Side-chain chemistry at the interface of a minibinder and FliT

The site on the flagellar protein FliT posed a problem of mixed chemistry. Along its helices, aromatic and aliphatic side chains lay among glutamines and charged residues, and a binder had to fit this long, uneven surface while paying for any polar group it removed from water.

The target sequence was: MNTNLLLEQYEQLNYVVEQMLIDTQKEDWESLISWQPKYHQLTENLKLTDGLTFIESIPLQHQDVIKMYFNNIISYHQQLVQLMHARRRELSKLIGEQVDYQTKINSYQKIADLL

The starting minibinder, 94 residues long, was: MLTPEERKENAALAKVYKKAAREVARAIAPEDSDAVDELLAMIERYAGEFPPASYRRVMRGAMEAFKLKMLPRSPAGLADDLRRRLRRVRRGRR

In silico complex, binder last:
Amino acid sequence: MNTNLLLEQYEQLNYVVEQMLIDTQKEDWESLISWQPKYHQLTENLKLTDGLTFIESIPLQHQDVIKMYFNNIISYHQQLVQLMHARRRELSKLIGEQVDYQTKINSYQKIADLL
Amino acid sequence: MLTPEERKENAALAKVYKKAAREVARAIAPEDSDAVDELLAMIERYAGEFPPASYRRVMRGAMEAFKLKMLPRSPAGLADDLRRRLRRVRRGRR
Repeated sequence: MNTNLLLEQYEQLNYVVEQMLIDTQKEDWESLISWQPKYHQLTENLKLTDGLTFIESIPLQHQDVIKMYFNNIISYHQQLVQLMHARRRELSKLIGEQVDYQTKINSYQKIADLL
Repeated sequence: MLTPEERKENAALAKVYKKAAREVARAIAPEDSDAVDELLAMIERYAGEFPPASYRRVMRGAMEAFKLKMLPRSPAGLADDLRRRLRRVRRGRR
């Protein structure tokens, strides 16, 4: 039944995004990368279905389950993105500190060479 | 100032980093080609500015940041689509 297939797709996406969040929390970037094909497959399938119109036609109790998956997926996705952005900012700061340190040392070496 | 040995070591490291960067870009197929070009430019620039130990440290961080920038692909678009779907379901029932 198309309703059961749709519910299974949202359940699978919910699970995948949750796993991606767990991997991100552990800073396991290789595992996170390994989820990308499945994540893209599930999101593409949802985009290709006429799910917005179809969702309105399914029984209300199934609509409530889909709402739960929507809320979970949105929440996990937001946390995932925020953690990734925070790590990127941290790395940018660490790199900048290394650049500043090396620039200072290079400046001192240049002066010492002139003496 | 880098010694000739340090310059040679960094040149070898830069080749490794450029290969790794292109392999990641090919595997993920990112929409943002500017990020790849920026990383390649950074690899070349820092090879001339940092002694090898510092170069390795900085490039390890830069490669991680690059992977993070490329992943996950289009998560914002999906979240917006799902939010729009959720609002439509609520309005459609009321």

Every structure and every effect on binding described here came from computation rather than experiment. In the starting model, binder helix 3 lay against target Trp29, Met84 and Leu91, while helix 4 ran past target Tyr39, Phe70 and Ile74. The end of helix 2 and the following loop reached target Val99, Gln102 and Asn106. Each trial altered the best design so far, the parent, and was compared with it.

In trial 1, when Leu68 to Asp was introduced into the starting design, predicted binding was weakened. The leucine, on binder helix 3, had rested against target Trp29, Met84, Arg87 and Arg88. An aspartate might seem a natural partner for those arginines, but the variant could not be placed reliably on the target. Probably a short, charged side chain was a poor replacement for the nonpolar surface of leucine.

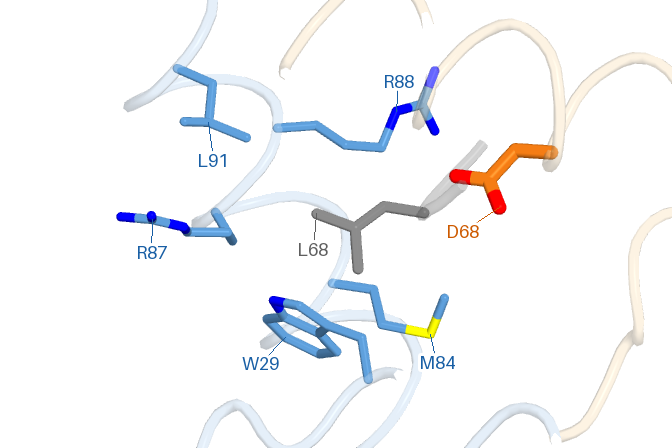
Leu68 to Asp laid onto the parent's pose, with the old side chain gray, the new one orange, and target Trp29, Met84, Arg87, Arg88 and Leu91 blue. Each close-up shows one of several predicted models, with close polar atoms joined by dashes; a bond that most other predictions lack is treated as absent in the text.

In trial 2, the variant with Leu68 to Glu and Val89 to Asn showed far poorer predicted binding. Besides losing the same leucine, it gave up a helix 4 valine that had touched target Ile55, and its position on the target was uncertain. Both substitutions put polar groups at nonpolar contacts, so the cost could not be divided between them.

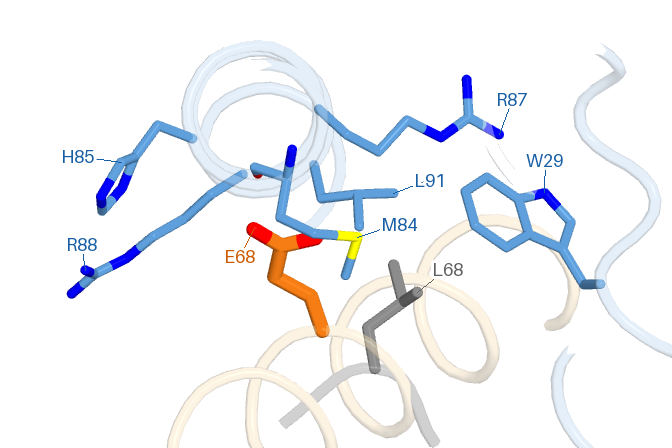
Leu68 to Glu among target Trp29, Met84, His85, Arg87, Arg88 and Leu91.

In trial 3, Pro72 to Glu left the design a far stronger predicted binder. The proline, in helix 3, had contacted target Gln36. The glutamate instead lay against target Met84 and His85, hydrogen bonded to His85, including its backbone, and formed a salt bridge with Arg88. That arginine had been close to binder Lys69, so an acid may have eased a repulsion, and removing proline may also have helped the helix.

Contacts shifted elsewhere too. Binder Ile28, Leu71 and Pro75 picked up target Gln36, Met20 and Tyr39, respectively, while binder Glu64, Lys67 and Leu71 lost a hydrogen bond to target Trp29, a salt bridge with Glu30 and a contact with Ile33. This variant became the parent.

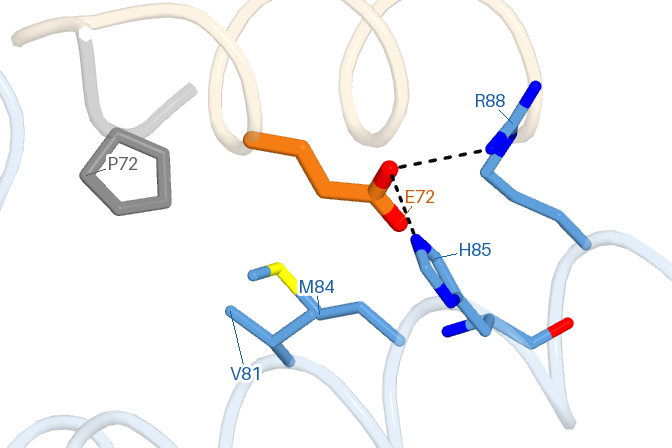
Pro72 to Glu, with the old binder laid onto the new pose, beside target Val81, Met84, His85 and Arg88.

In trial 4, when Leu71 to Lys and Ser74 to Asp were applied, the hold on the target was expected to weaken greatly. Binder Leu71 had nestled among target Met20, Leu32, Gln36 and Met84, whereas Ser74 had only grazed target Tyr39. No dependable arrangement of the complex emerged. Burying a lysine in largely nonpolar surroundings seemed the likelier cause, although neither substitution was tested alone.

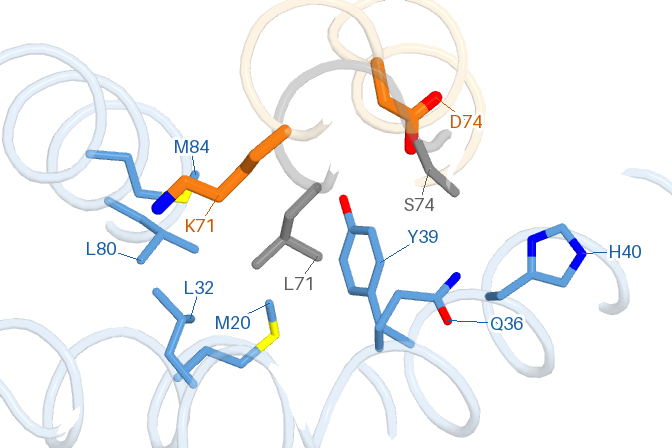
Leu71 to Lys and Ser74 to Asp laid onto the parent's pose, near target Met20, Leu32, Gln36, Tyr39 and Met84.

In trial 5, the computed effect of Gly61 to Leu was better engagement of the target. Lacking a side chain, the helix 3 glycine had scarcely reached target Leu91 and Ile95. The leucine settled against both and extended to target Leu94, presumably filling a hydrophobic gap, and it is also a better helix former than glycine. Leu61 joined Glu72 in the parent.

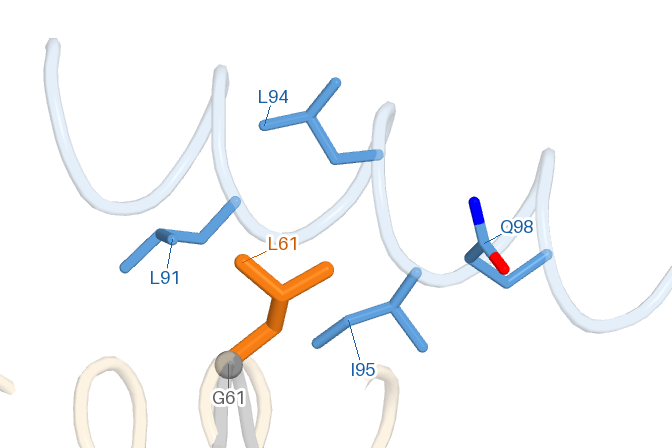
Gly61 to Leu beside target Leu91, Leu94, Ile95 and Gln98.

In trial 6, with Val89 to Ile, the modelled interaction was essentially undisturbed. In the parent this helix 4 valine contacted target Lys67, and the isoleucine added target Ile55 and Gln63. Elsewhere, binder Leu78 gained target His77, but binder Asp81 approached the like charge of target Asp50. These changes may have offset one another, and the valine stayed.

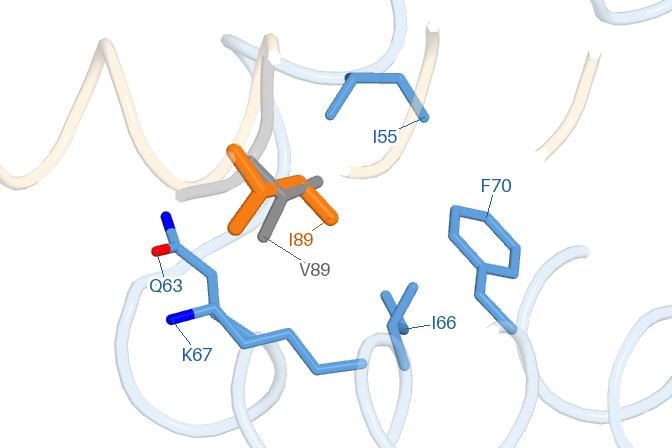
Val89 to Ile among target Ile55, Gln63, Ile66, Lys67 and Phe70.

In trial 7, when Phe50 to Asp was introduced, predicted binding fell sharply. From the loop after binder helix 2, the phenylalanine had covered target Gln98, Val99 and Gln102, whereas the aspartate found no lasting partner. Binder Tyr46 also lost target Val99, Glu49 lost its hydrogen bond to target Asn106, and Ile28 lost target Gln36. New contacts from binder Pro75 and Leu78 did not compensate. The ring appeared to anchor this end of the interface.

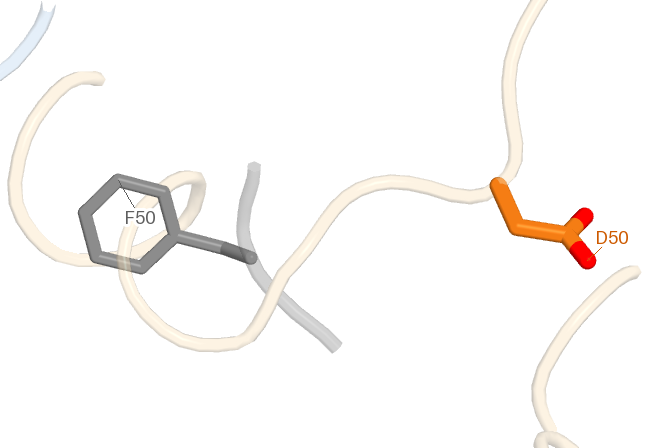
Phe50 to Asp, with the old binder laid onto the new pose and no target residue close enough to draw.

In trial 8, the Glu49 to Asp variant showed about the same predicted binding as the parent. This helix 2 residue made a backbone hydrogen bond to target Asn106 both before and after, which probably explained why side-chain length mattered little. The substitution was not kept.

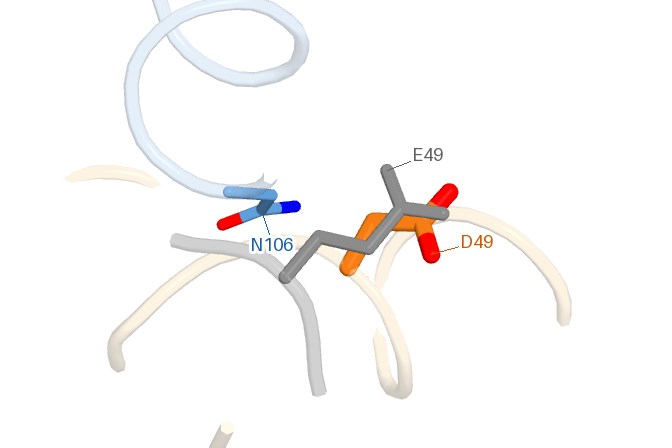
Glu49 to Asp beside target Asn106.

In trial 9, Arg93 to Met left the design an equally good binder by prediction. The arginine, in the binder's C-terminal tail, had no persistent contact in the parent, and the methionine merely brushed target Gln63 and Asp64. So slight a touch on a polar surface presumably offered little, and the parent stood.

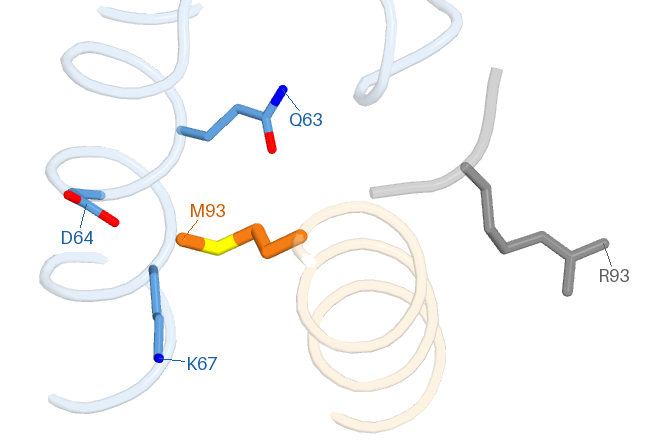
Arg93 to Met, with the old binder laid onto the new pose, near target Gln63, Asp64 and Lys67.

In trial 10, when Leu71 to Val was applied, binding was expected to persist much as before. The valine retained target Leu32, Gln36 and Met84 and exchanged Met20 for Ile33. Meanwhile binder Leu68 moved from target Ile33 to Trp29, and binder Arg85 lost its hydrogen bond to target Tyr10. The pocket seemed to accept a smaller nonpolar side chain, but with no advantage, so the leucine remained.

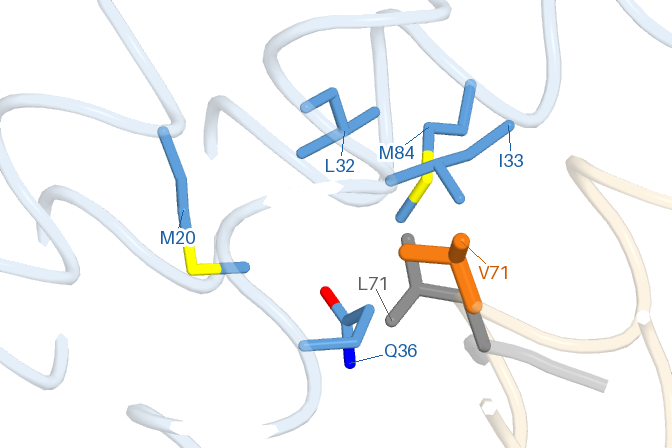
Leu71 to Val among target Met20, Leu32, Ile33, Gln36 and Met84.

In trial 11, Leu61 to Gln together with Leu71 to Met gave computed engagement comparable to the parent's. The glutamine kept target Leu91 and Ile95, lost Leu94 and hydrogen bonded to Gln98. The methionine kept target Leu32 and Gln36 and gained Ile33, which binder Leu68 relinquished, but it lost target Met20 and Met84. The hydrogen bond may have made up for lost packing, though the separate effects were unresolved. Neither substitution was carried forward.

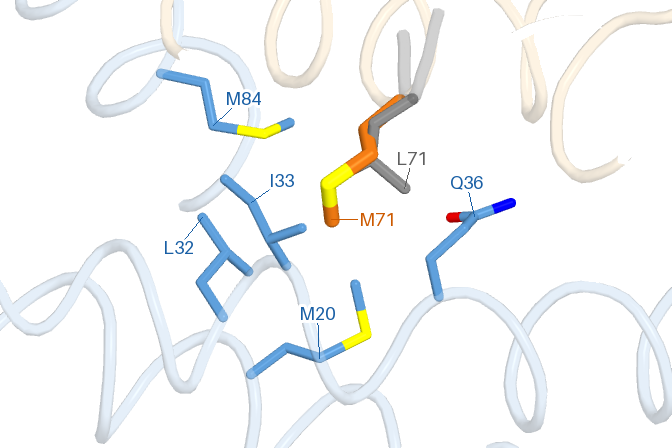
Leu71 to Met among target Met20, Leu32, Ile33, Gln36 and Met84.

In trial 12, owing to Val24 to Phe and Glu64 to Leu, the modelled interaction was reinforced. On binder helix 1, the valine had made no stable contact, whereas the phenylalanine reached target Ile33. On helix 3, the leucine kept the glutamate's contacts with target Trp29 and Leu91 but gave up its salt bridge with Arg87. Binder Leu68 shifted from target Ile33 to Trp29, and binder Leu71 gained target Ile33. A more continuous hydrophobic cluster plausibly outweighed the lost ion pair, although neither substitution could be credited alone. Both entered the parent.

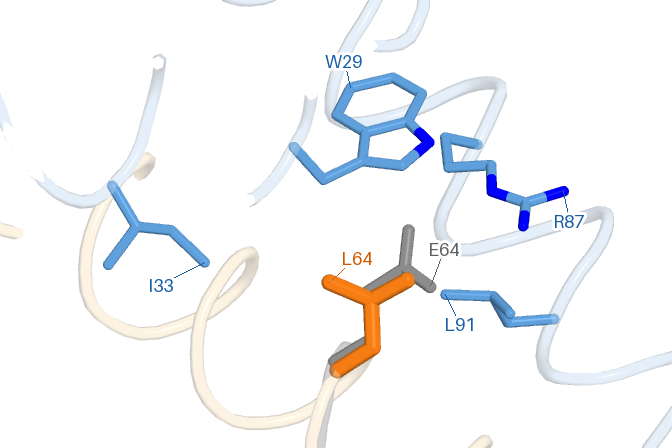
Glu64 to Leu beside target Trp29, Ile33, Arg87 and Leu91.

In trial 13, when Leu68 to Glu and Arg90 to Trp were introduced, predicted binding was severely weakened. Binder Leu68 had been seated against target Trp29, Met84, Arg87 and Arg88, while Arg90, on helix 4, had only skimmed target Lys67. The variant's placement was too uncertain to assign new contacts. The tryptophan may have contributed, but the result matched the earlier losses with an acid at position 68.

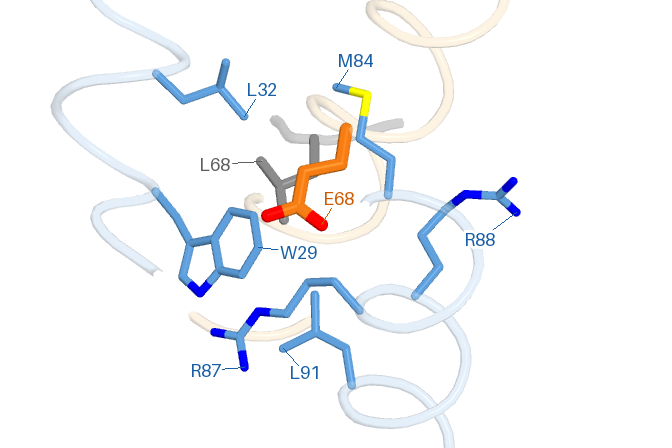
Leu68 to Glu among target Trp29, Leu32, Met84, Arg87, Arg88 and Leu91.

In trial 14, the Arg93 to Glu variant showed essentially unchanged predicted binding. Neither side chain held a steady contact with the target, so even reversing the charge at this tail position appeared to matter little. The arginine was retained.

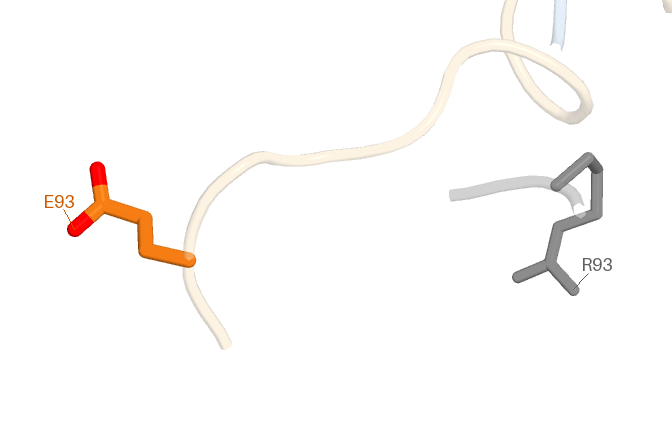
Arg93 to Glu, with the old binder laid onto the new pose and no target residue within drawing range.

In trial 15, Arg94 to Glu left the design about as good a predicted binder as the parent. The binder's terminal residue had no regular partner on the target in either form, probably because it stayed in solvent. The parent was unchanged.

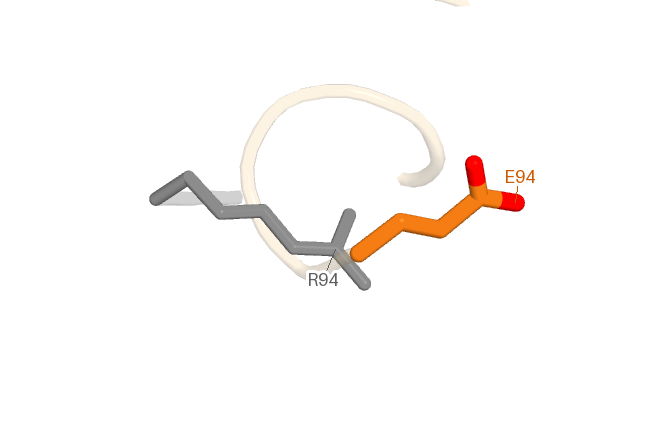
Arg94 to Glu, with the old binder laid onto the new pose and no target residue near enough to show.

In trial 16, when Leu64 to Ile was applied, binding was expected to weaken. Both isomers contacted target Trp29 and Leu91, so the direct partners did not explain the difference, though binder Leu71 lost target Met84. Isoleucine branches next to the backbone and suits a helix less well, which may have disturbed the seating of helix 3. The leucine stayed.

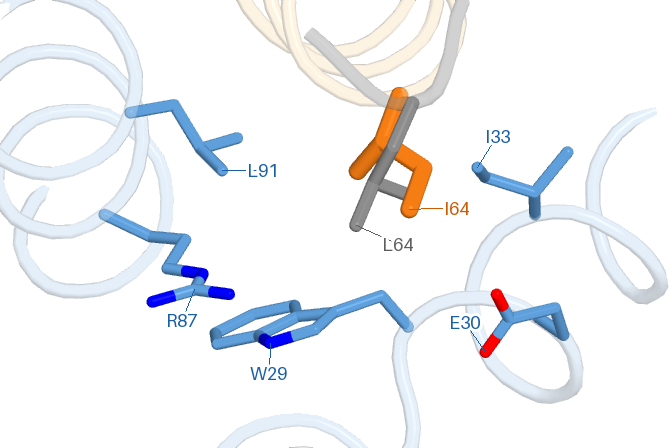
Leu64 to Ile beside target Trp29, Glu30, Ile33, Arg87 and Leu91.

In trial 17, Arg94 to Thr had little computed effect on target engagement. Like the arginine, the threonine made no sustained contact. Neighboring binder Arg93 gained a salt bridge with target Asp64 but also came near target Lys67, an attraction and a repulsion that may have cancelled. The substitution was not adopted.

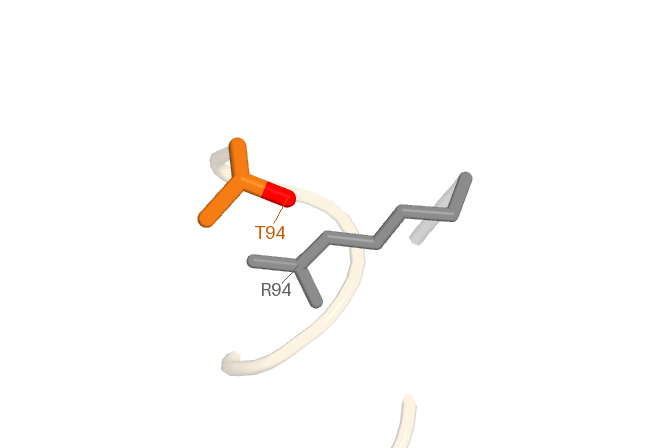
Arg94 to Thr, with the old binder laid onto the new pose and no target residue close enough to appear.

The best design overall was that of trial 12, carrying Val24 to Phe, Gly61 to Leu, Glu64 to Leu and Pro72 to Glu. It was predicted to bind far better than the start, and its interface was modelled with confidence.

Its sequence was: MLTPEERKENAALAKVYKKAAREFARAIAPEDSDAVDELLAMIERYAGEFPPASYRRVMRLAMLAFKLKMLERSPAGLADDLRRRLRRVRRGRR

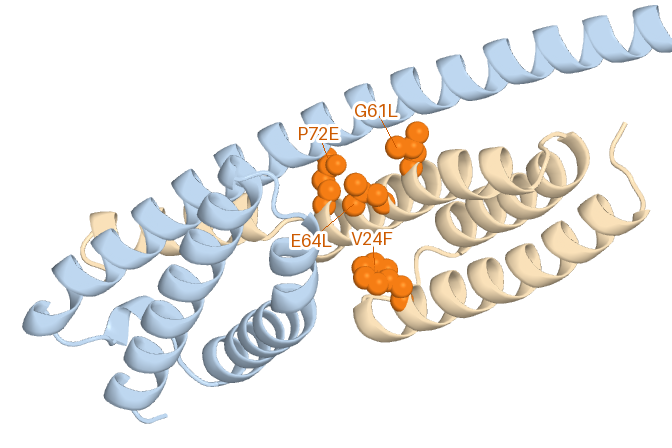
The whole final complex, with the target pale blue, the binder pale orange and the side chains that differ from the start as orange spheres.

Taken together, the predictions favored a hydrophobic face on binder helix 3, with leucine at position 68 against target Trp29 and Met84 and leucine rather than isoleucine at 64 against target Trp29 and Leu91. Leu64 brought its gain in company with Phe24, which met target Ile33. Position 61 benefited from a side chain that reached target Leu91 and Ile95, and position 71 accepted leucine or valine, with Gln61 and Met71 tolerated as a pair. Beside this face, glutamate at 72, paired with target His85 and Arg88, gave the largest predicted gain. Binder Phe50 appeared to secure one end of the interface, while Leu78, Leu82 and Leu86, never varied, covered the target surface around Tyr39 and Phe70 toward the other.

The predictions argued against acids at binder positions 68 and 50 and against the combination of Lys71 and Asp74, and they were indifferent to the changes tried at 49, 93 and 94. They favored charge where it could meet a complementary partner without displacing a hydrophobic anchor.